How can a binder grip a surface where glycine-rich loops lie among aromatic, polar and charged side chains? This site on a DUF4325 domain-containing protein from Pseudomonadota poses that problem: a nanobody must cover oily rings while giving hydrogen-bond partners to the polar groups it shields from water.

Target: MKTIYIKDFSKYPGPRYESLGENSGEKFRDSFLIPAIMDNDLVCVDFDGVFGYGSSFLEEAFGGLVRKGISRNKIESLKKNLKSKDPSLTAEVVSYINDALRRI

Starting nanobody: QVQLVESGGGMVQPGGSLRLSCAASGFTLSTDFSSWVRRAPGKGPEWVSSITDLPGGPSYAESVEGRFTISRDNAKNTLYLQMNSLKPEDTALYYCAKIVESRDGGDKIYWGQGTQVTVSS

Folding the sequences together gives this model.
């Protein structure tokens, strides 16, 4: 199992796109999430130790996985492996994934 | 421009209480992710507590759960941290941090200069 720690990417992930700033959801998705998902059978994302999250970052990183065409099986597996001491944070991320799934 | 001003720090004995405040100003847009972060002498920053607008309520680091309570004043954009049963290891510079959401997707974090909490006999 591969665990991705968002704190290793940024303590303050906020922007949606690289054009709007460093540590973007686009960059995290493309450089960290997608490679890990493609190279591993099981991926976990750990949200702890980050001082704040932009909703733009979260929606692009995770809703954006769906838009990039990542398979339904991998998306459903990832939803079960979001780890946070803040359950409202994982619920928010799941809502972005589900919203993106409804639109395809 | 967002400005964050922390206050309410001071010197207390072990077992004491303090209430920290974080007054925010300069916002023209929507709800933000808000948190308390602390930096003990010679250590890196440590997340303490967070609150969002979403259901589920506030969250706390394990080291402070049951002793600290984060809250927010609806009348002002003011964040609070009620600290009870203080221990010497809670001695640190305490910051509030705030994510400001943006319609263009340029969400950004802000924080202030901090307020000192010292817990000693």
């Amino acid at each position: 199992m591969k665990t991705i720690y968002i704190k290793d990417f940024s303590k303050y992930p906020g922007p949606r796109y690289e054009s709007l700033g460093e540590n973007s959801g686009e960059k995290f998705r493309d450089s960290f999430l997608i490679p890990a998902i493609m190279d591993n059978d099981l991926v976990c994302v750990d949200f702890d130790g980050v001082f704040g999250y932009g909703s733009s970052f979260l929606e692009e990183a995770f809703g954006g996985l769906v838009r990039k065409g990542i398979s339904r099986n991998k998306i459903e597996s990832l939803k079960k492996n979001l780890k946070s001491k803040d359950p409202s944070l994982t619920a928010e991320v799941v809502s972005y994934i589900n919203d993106a799934l409804r639109r395809i | 421009q967002v400005q964050l001003v922390e206050s309410g720090g001071g010197m207390v004995q072990p077992g004491g209480s303090l209430r920290l405040s974080c007054a925010a100003s300069g916002f023209t847009l929507s709800t933000d992710f808000s948190s308390w972060v602390r930096r003990a002498p010679g250590k890196g920053p440590e997340w303490v507590s967070s609150i969002t607008d979403l259901p589920g309520g506030p969250s706390y680091a394990e080291s402070v759960e049951g002793r600290f309570t984060i809250s927010r004043d609806n009348a002002k954009n003011t964040l609070y941290l009620q600290m009870n049963s203080l221990k010497p290891e809670d001695t640190a510079l305490y910051y509030c941090a705030k994510i400001v959401e943006s319609r263009d997707g340029g969400d950004k974090i802000y924080w202030g200069q901090g307020t000192q909490v010292t817990v000693s006999s």

Residues are numbered sequentially along each chain, not by an antibody scheme, and CDR1 to CDR3 are the nanobody's variable loops. All structures and binding effects here are computed, and only experiments could confirm them. Each step replaces binder residues in the best design so far and is compared with it.

## Step 1: Position 54

What does Leu54 to Phe do in CDR2?

Prediction: Computed binding stays about level, and Leu54 remains. Leucine rests against target Glu92, while the larger ring also reaches Ser88. That extra contact apparently adds little.

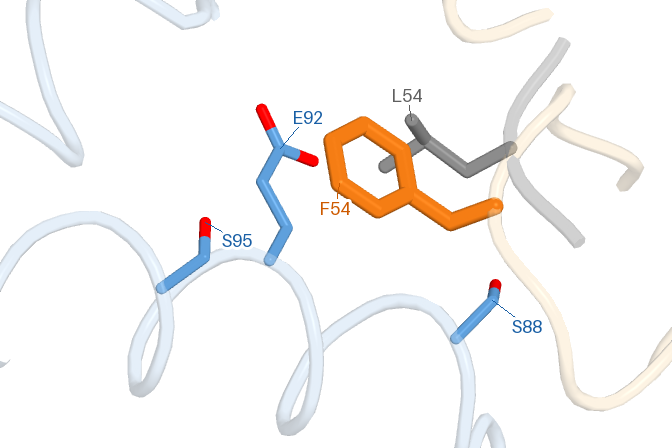
Leu54 to Phe, with the old side chain gray, the new one orange, and target Ser88, Glu92 and Ser95 blue. In every panel, a dashed line is a polar contact in that particular model; some don't hold up in repeat predictions, and the text doesn't count them.

## Step 2: Positions 33 and 106

What happens with Phe33 to Met in CDR1 and Gly106 to Asn in CDR3?

Prediction: Computed binding goes up, and both are carried forward. Phe33 only grazes target Tyr53, whereas flexible methionine lightly brushes Val50 through Tyr53, Asp86 and Leu89. Asn106 settles against target Leu20, which glycine hardly reaches. Elsewhere, binder Ser35, Trp47 and Ile99 gain contacts while Leu54 and Ser59 lose theirs. Neither replacement can be credited alone.

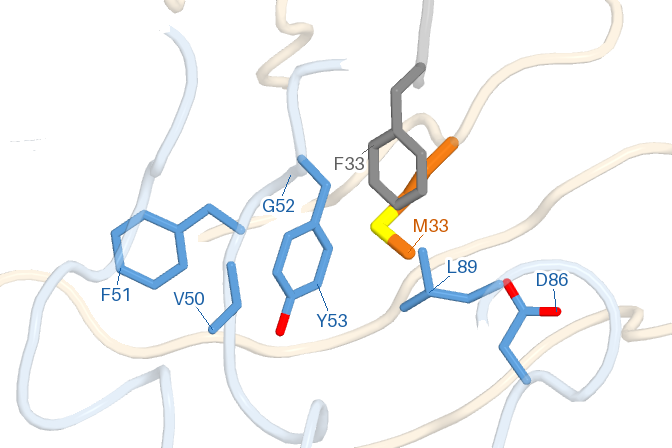
Phe33 to Met beside target Val50 through Tyr53, Asp86 and Leu89.

## Step 3: Position 105

How does Gly105 to Ser fare in CDR3?

Prediction: It is predicted to diminish binding, so glycine stays. Both residues form a backbone-to-backbone hydrogen bond with target Arg16, and serine adds packing and another hydrogen bond there. These contacts do not explain the loss; perhaps the loop needs glycine's backbone freedom.

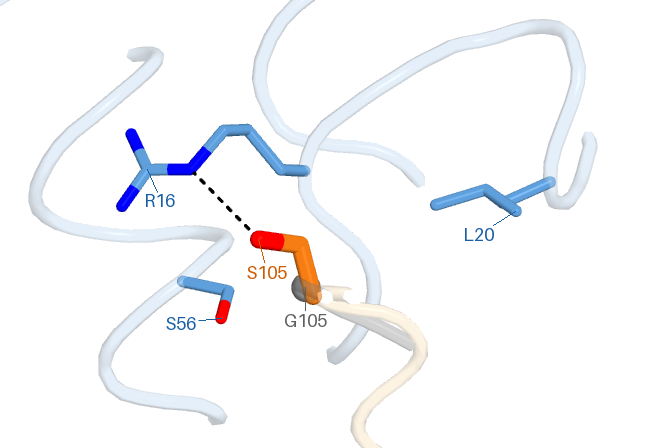
Gly105 to Ser near target Arg16, Leu20 and Ser56.

## Step 4: Position 52

What follows from Thr52 to Ser in CDR2?

Prediction: This replacement is expected to enhance affinity and is kept. Threonine only skims target Asp86 and Ser88, but serine hydrogen-bonds to Asp86. Losing the methyl group may let the hydroxyl turn toward the carboxylate. Binder Met33 also gains packing against target Gly52, as does binder Pro55 against target Ser88.

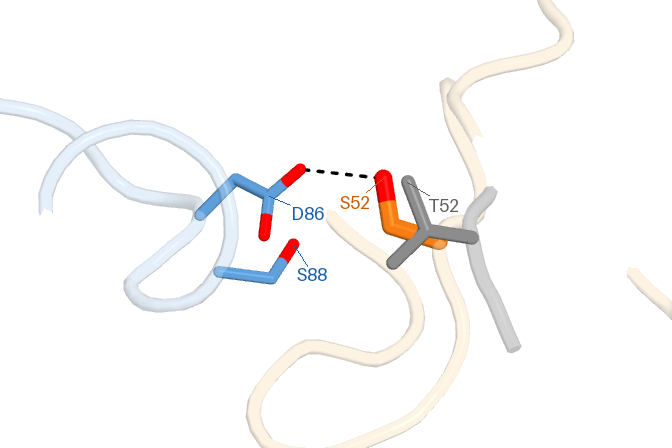
Thr52 to Ser with target Asp86 and Ser88.

## Step 5: Positions 35 and 105

What about Ser35 to Trp in CDR1, together with Gly105 to Asn?

Prediction: The pair is predicted to destabilize the complex severely and is dropped. Ser35 lies against target Phe51 and hydrogen-bonds to its backbone, while Gly105 pairs with target Arg16. The variant has no reliable modelled arrangement. Tryptophan may crowd Phe51, but either replacement could be responsible.

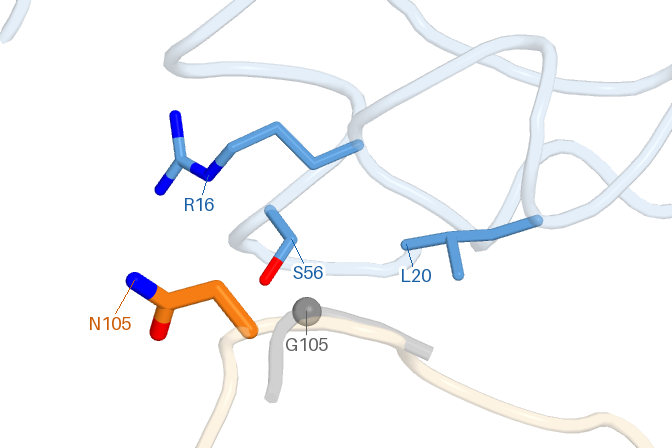
Gly105 to Asn near target Arg16, Leu20 and Ser56.

## Step 6: Positions 99 and 105

How does CDR3 respond to Ile99 to Tyr plus Gly105 to Glu?

Prediction: Computed binding goes down sharply, and neither is kept. Ile99 sits against target Tyr12, Gly52 and Tyr53, where a ring may not fit, and glutamate may restrict the loop beside target Arg16. Both explanations are tentative, since the variant cannot be placed with confidence.

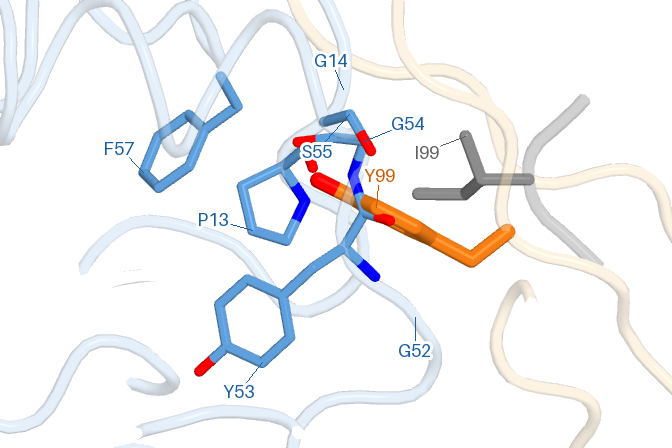
Ile99 to Tyr, laid onto the earlier design's pose, near target Gly52, Tyr53 and Gly54.

## Step 7: Position 50

What is the effect of Ser50 to Phe in CDR2?

Prediction: It is predicted to be very harmful, so serine stays. Ser50 makes only glancing contact with target Val50, but that need not mean there is spare room. The ring may cause crowding, although no dependable structure emerges to show it.

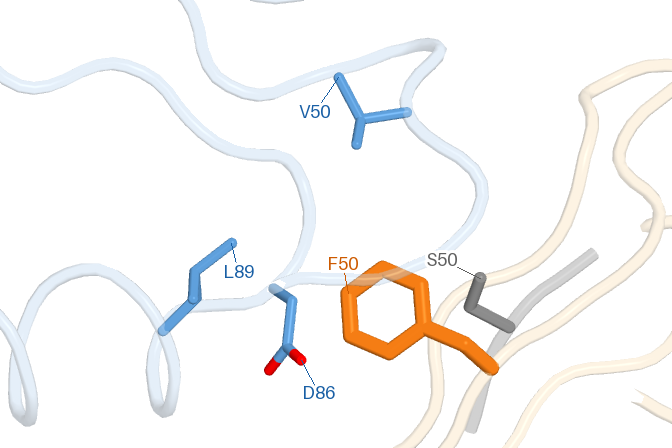
Ser50 to Phe beside target Val50, Asp86 and Leu89.

## Step 8: Position 99

What does Ile99 to Asn change?

Prediction: It is predicted to be harmless but no real help, and Ile99 remains. Asparagine keeps the contact with target Tyr53 and gives up Tyr12 and Gly52. The binder shifts: its Met33 and Ser35 lose contacts, while its framework Pro45 meets target Lys11, Gly49 and Val50. Gains and losses may roughly cancel.

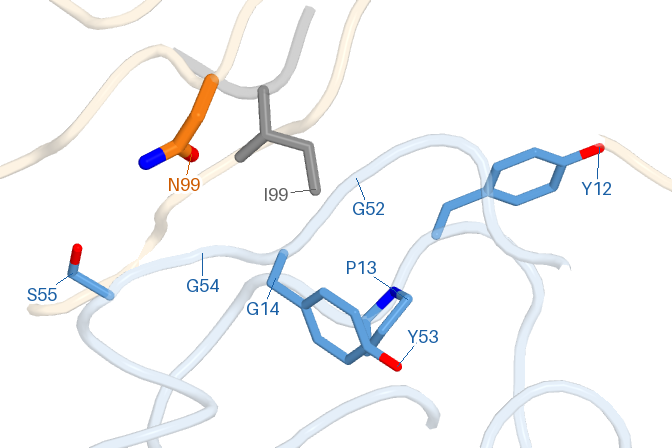
Ile99 to Asn with target Tyr12, Gly52 and Tyr53.

## Step 9: Position 35

How does Ser35 to Arg compare?

Prediction: Arginine is predicted to boost binding and joins the best design so far. It retains the hydrogen bond to the backbone of target Phe51, lies against Gly52 and forms a salt bridge with Asp86. Its length and positive charge plausibly let it span these partners. As the pose shifts, binder Pro45 gains target Lys11, Gly49 and Val50, while binder Met33 and Trp47 give up contacts.

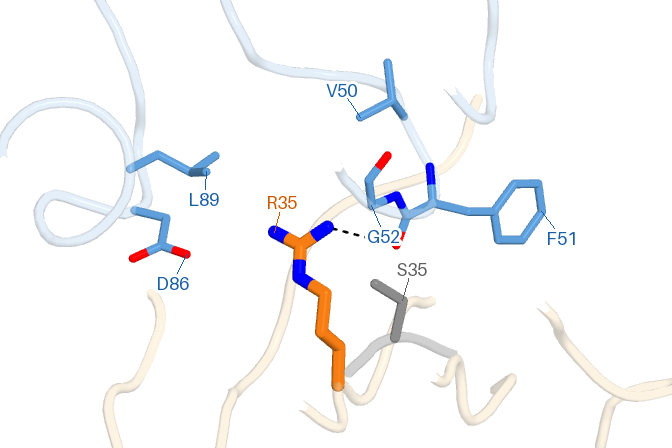
Ser35 to Arg with target Phe51, Gly52 and Asp86.

## Step 10: Position 109

What comes of Ile109 to Leu in CDR3?

Prediction: This is expected to reduce affinity greatly, so isoleucine stays. Leucine still meets target Tyr12, Phe51 and Gly52 but loses Tyr53, and binder Arg35 loses its salt bridge to target Asp86. The two isomers differ in branching, which suggests that precise shape here helps seat the wider interface.

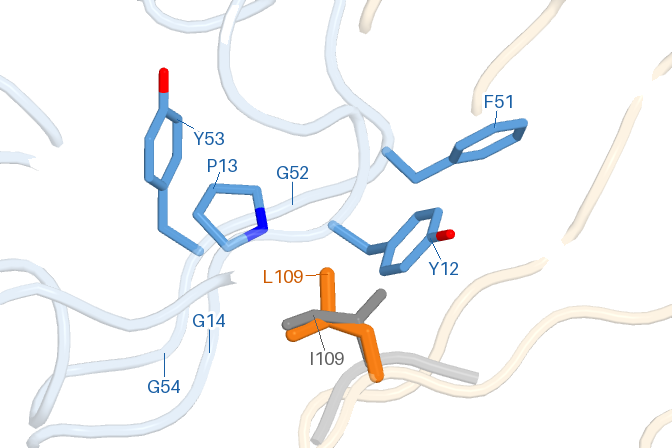
Ile109 to Leu among target Tyr12, Phe51, Gly52 and Tyr53.

## Step 11: Position 105

Where does Gly105 to Tyr lead?

Prediction: Computed binding goes down, and glycine is retained. Tyrosine preserves the backbone hydrogen bond with target Arg16 and adds packing against Arg16 and Tyr17, while binder Ile99 regains target Gly52. As with serine, added contacts do not account for the result, which may reflect strain in the loop.

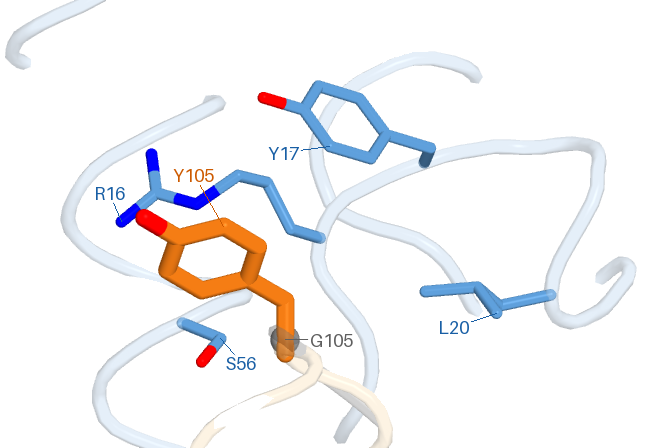
Gly105 to Tyr near target Arg16 and Tyr17.

## Step 12: Positions 99 and 106

What do Ile99 to Pro and Asn106 to Glu do together?

Prediction: They are predicted to diminish binding greatly and are set aside. Proline largely loses isoleucine's contact with target Tyr53, while glutamate touches target Leu20 as asparagine does. Proline's constrained backbone or the new negative charge could be the cause; this step cannot separate them.

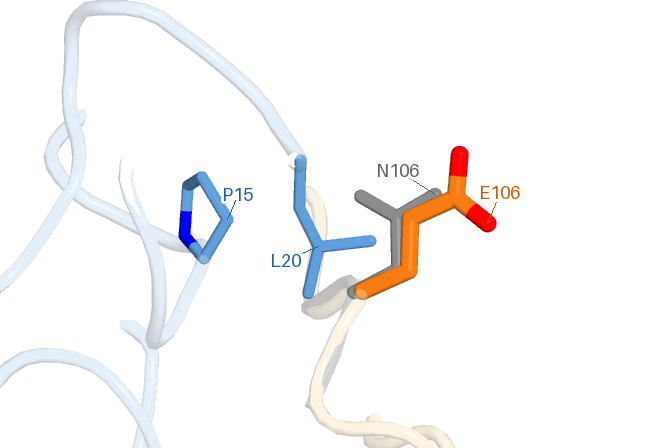
Asn106 to Glu beside target Pro15 and Leu20.

## Step 13: Position 35

How does Arg35 to Met turn out?

Prediction: Computed binding goes down steeply, so arginine stays. The variant's placement is uncertain, but methionine's neutral side chain can neither form a salt bridge with target Asp86 nor donate a hydrogen bond to the Phe51 backbone. Length without polar contacts seems insufficient.

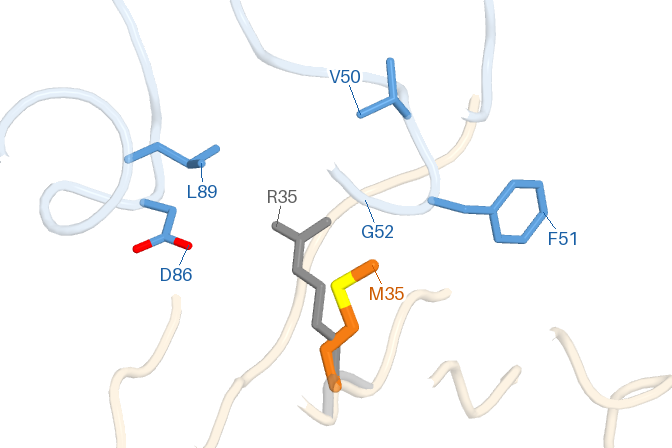
Arg35 to Met, laid onto the earlier design's pose, near target Phe51, Gly52 and Asp86.

## Step 14: Positions 99 and 107

What results from Ile99 to Leu with Asp107 to Ala in CDR3?

Prediction: The combination is predicted to be very harmful and is discarded. Ile99 contacts target Tyr53. Asp107 nestles against target Gly14, Gly54 and Ser56, hydrogen-bonding to the backbone of Ser55 and Ser56 and to the Ser56 side chain. Alanine lacks the carboxylate suited to these helical residues, a plausible cause, but there is no trustworthy pose and leucine may contribute.

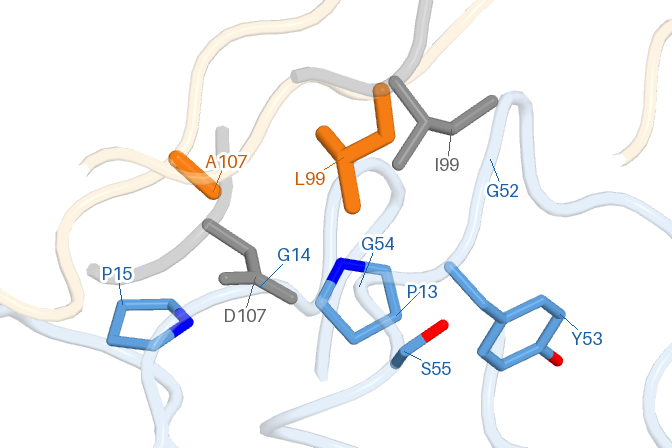
Asp107 to Ala and Ile99 to Leu near target Gly14, Tyr53, Gly54 and Ser55.

## Step 15: Position 59

What does Ser59 to Tyr bring to CDR2?

Prediction: It is expected to reduce affinity, and serine remains. Ser59 scarcely reaches target Asp86, whereas tyrosine leans on Pro87 and Ser88. The new contacts leave the decline unexplained.

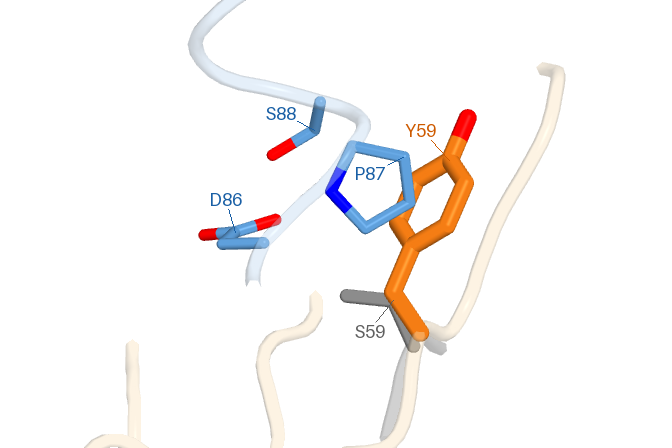
Ser59 to Tyr beside target Asp86, Pro87 and Ser88.

## Step 16: Positions 59 and 107

How do Ser59 to Phe and Asp107 to Glu fare?

Prediction: Together they are predicted to destabilize the complex strongly, and neither is adopted. No reliable binding geometry emerges. Glutamate keeps the charge but may be too long for aspartate's hydrogen bonds with target Ser55 and Ser56. A ring at binder position 59 may also carry a cost, as tyrosine suggests.

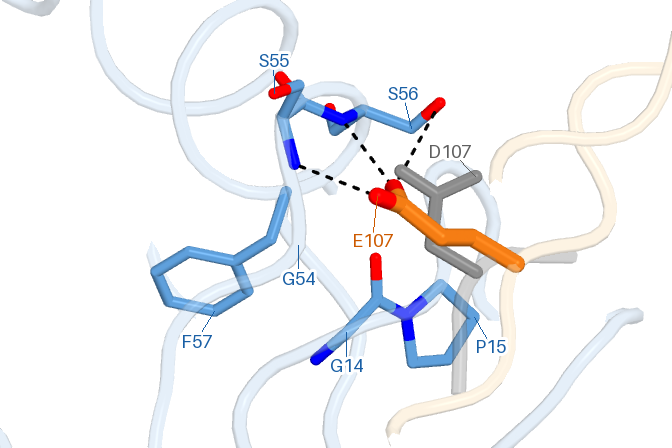
Asp107 to Glu near target Gly54, Ser55 and Ser56.

## What does this target want?

The overall best design comes from step 9 and carries Phe33 to Met, Ser35 to Arg, Thr52 to Ser and Gly106 to Asn. Its computed binding is far above that of the start, and its interface is modelled with confidence.

Final nanobody: QVQLVESGGGMVQPGGSLRLSCAASGFTLSTDMSRWVRRAPGKGPEWVSSISDLPGGPSYAESVEGRFTISRDNAKNTLYLQMNSLKPEDTALYYCAKIVESRDGNDKIYWGQGTQVTVSS

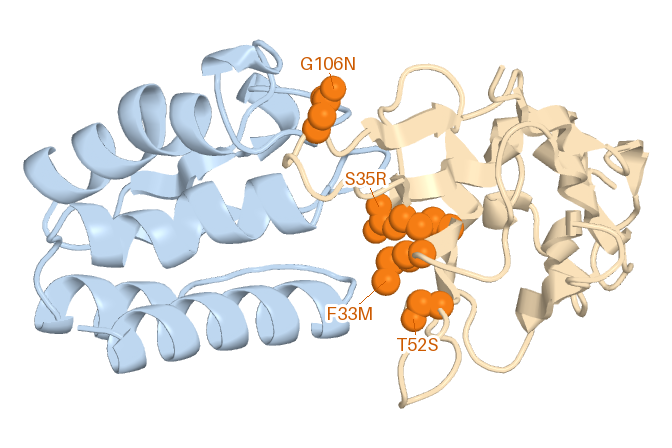
The final complex, with the target pale blue, the binder pale orange and side chains that differ from the start as orange spheres.

The predictions favor a long, positively charged hydrogen-bond donor at binder position 35, linking the backbone of target Phe51 to Asp86, and isoleucine's particular shape at 109, against target Tyr12, Phe51, Gly52 and Tyr53. The binder's framework Val37, Pro45, Tyr95 and Trp111 provide hydrophobic cover for target Phe51, though no step varies them.

In CDR3, the favored design has glycine at 105 beside target Arg16 and a short carboxylate, Asp107, facing target Ser55 and Ser56. Evidence for Asp107, as for binder Met33 and Asn106, comes only from paired replacements. Binder position 52 favors serine over threonine, and 99 accepts isoleucine or asparagine.

The predictions argue against aromatic rings at binder positions 50 and 59, side chains at 105, methionine at 35 and leucine at 109. On this surface, fit and matched polar groups appear to count for more than added contact.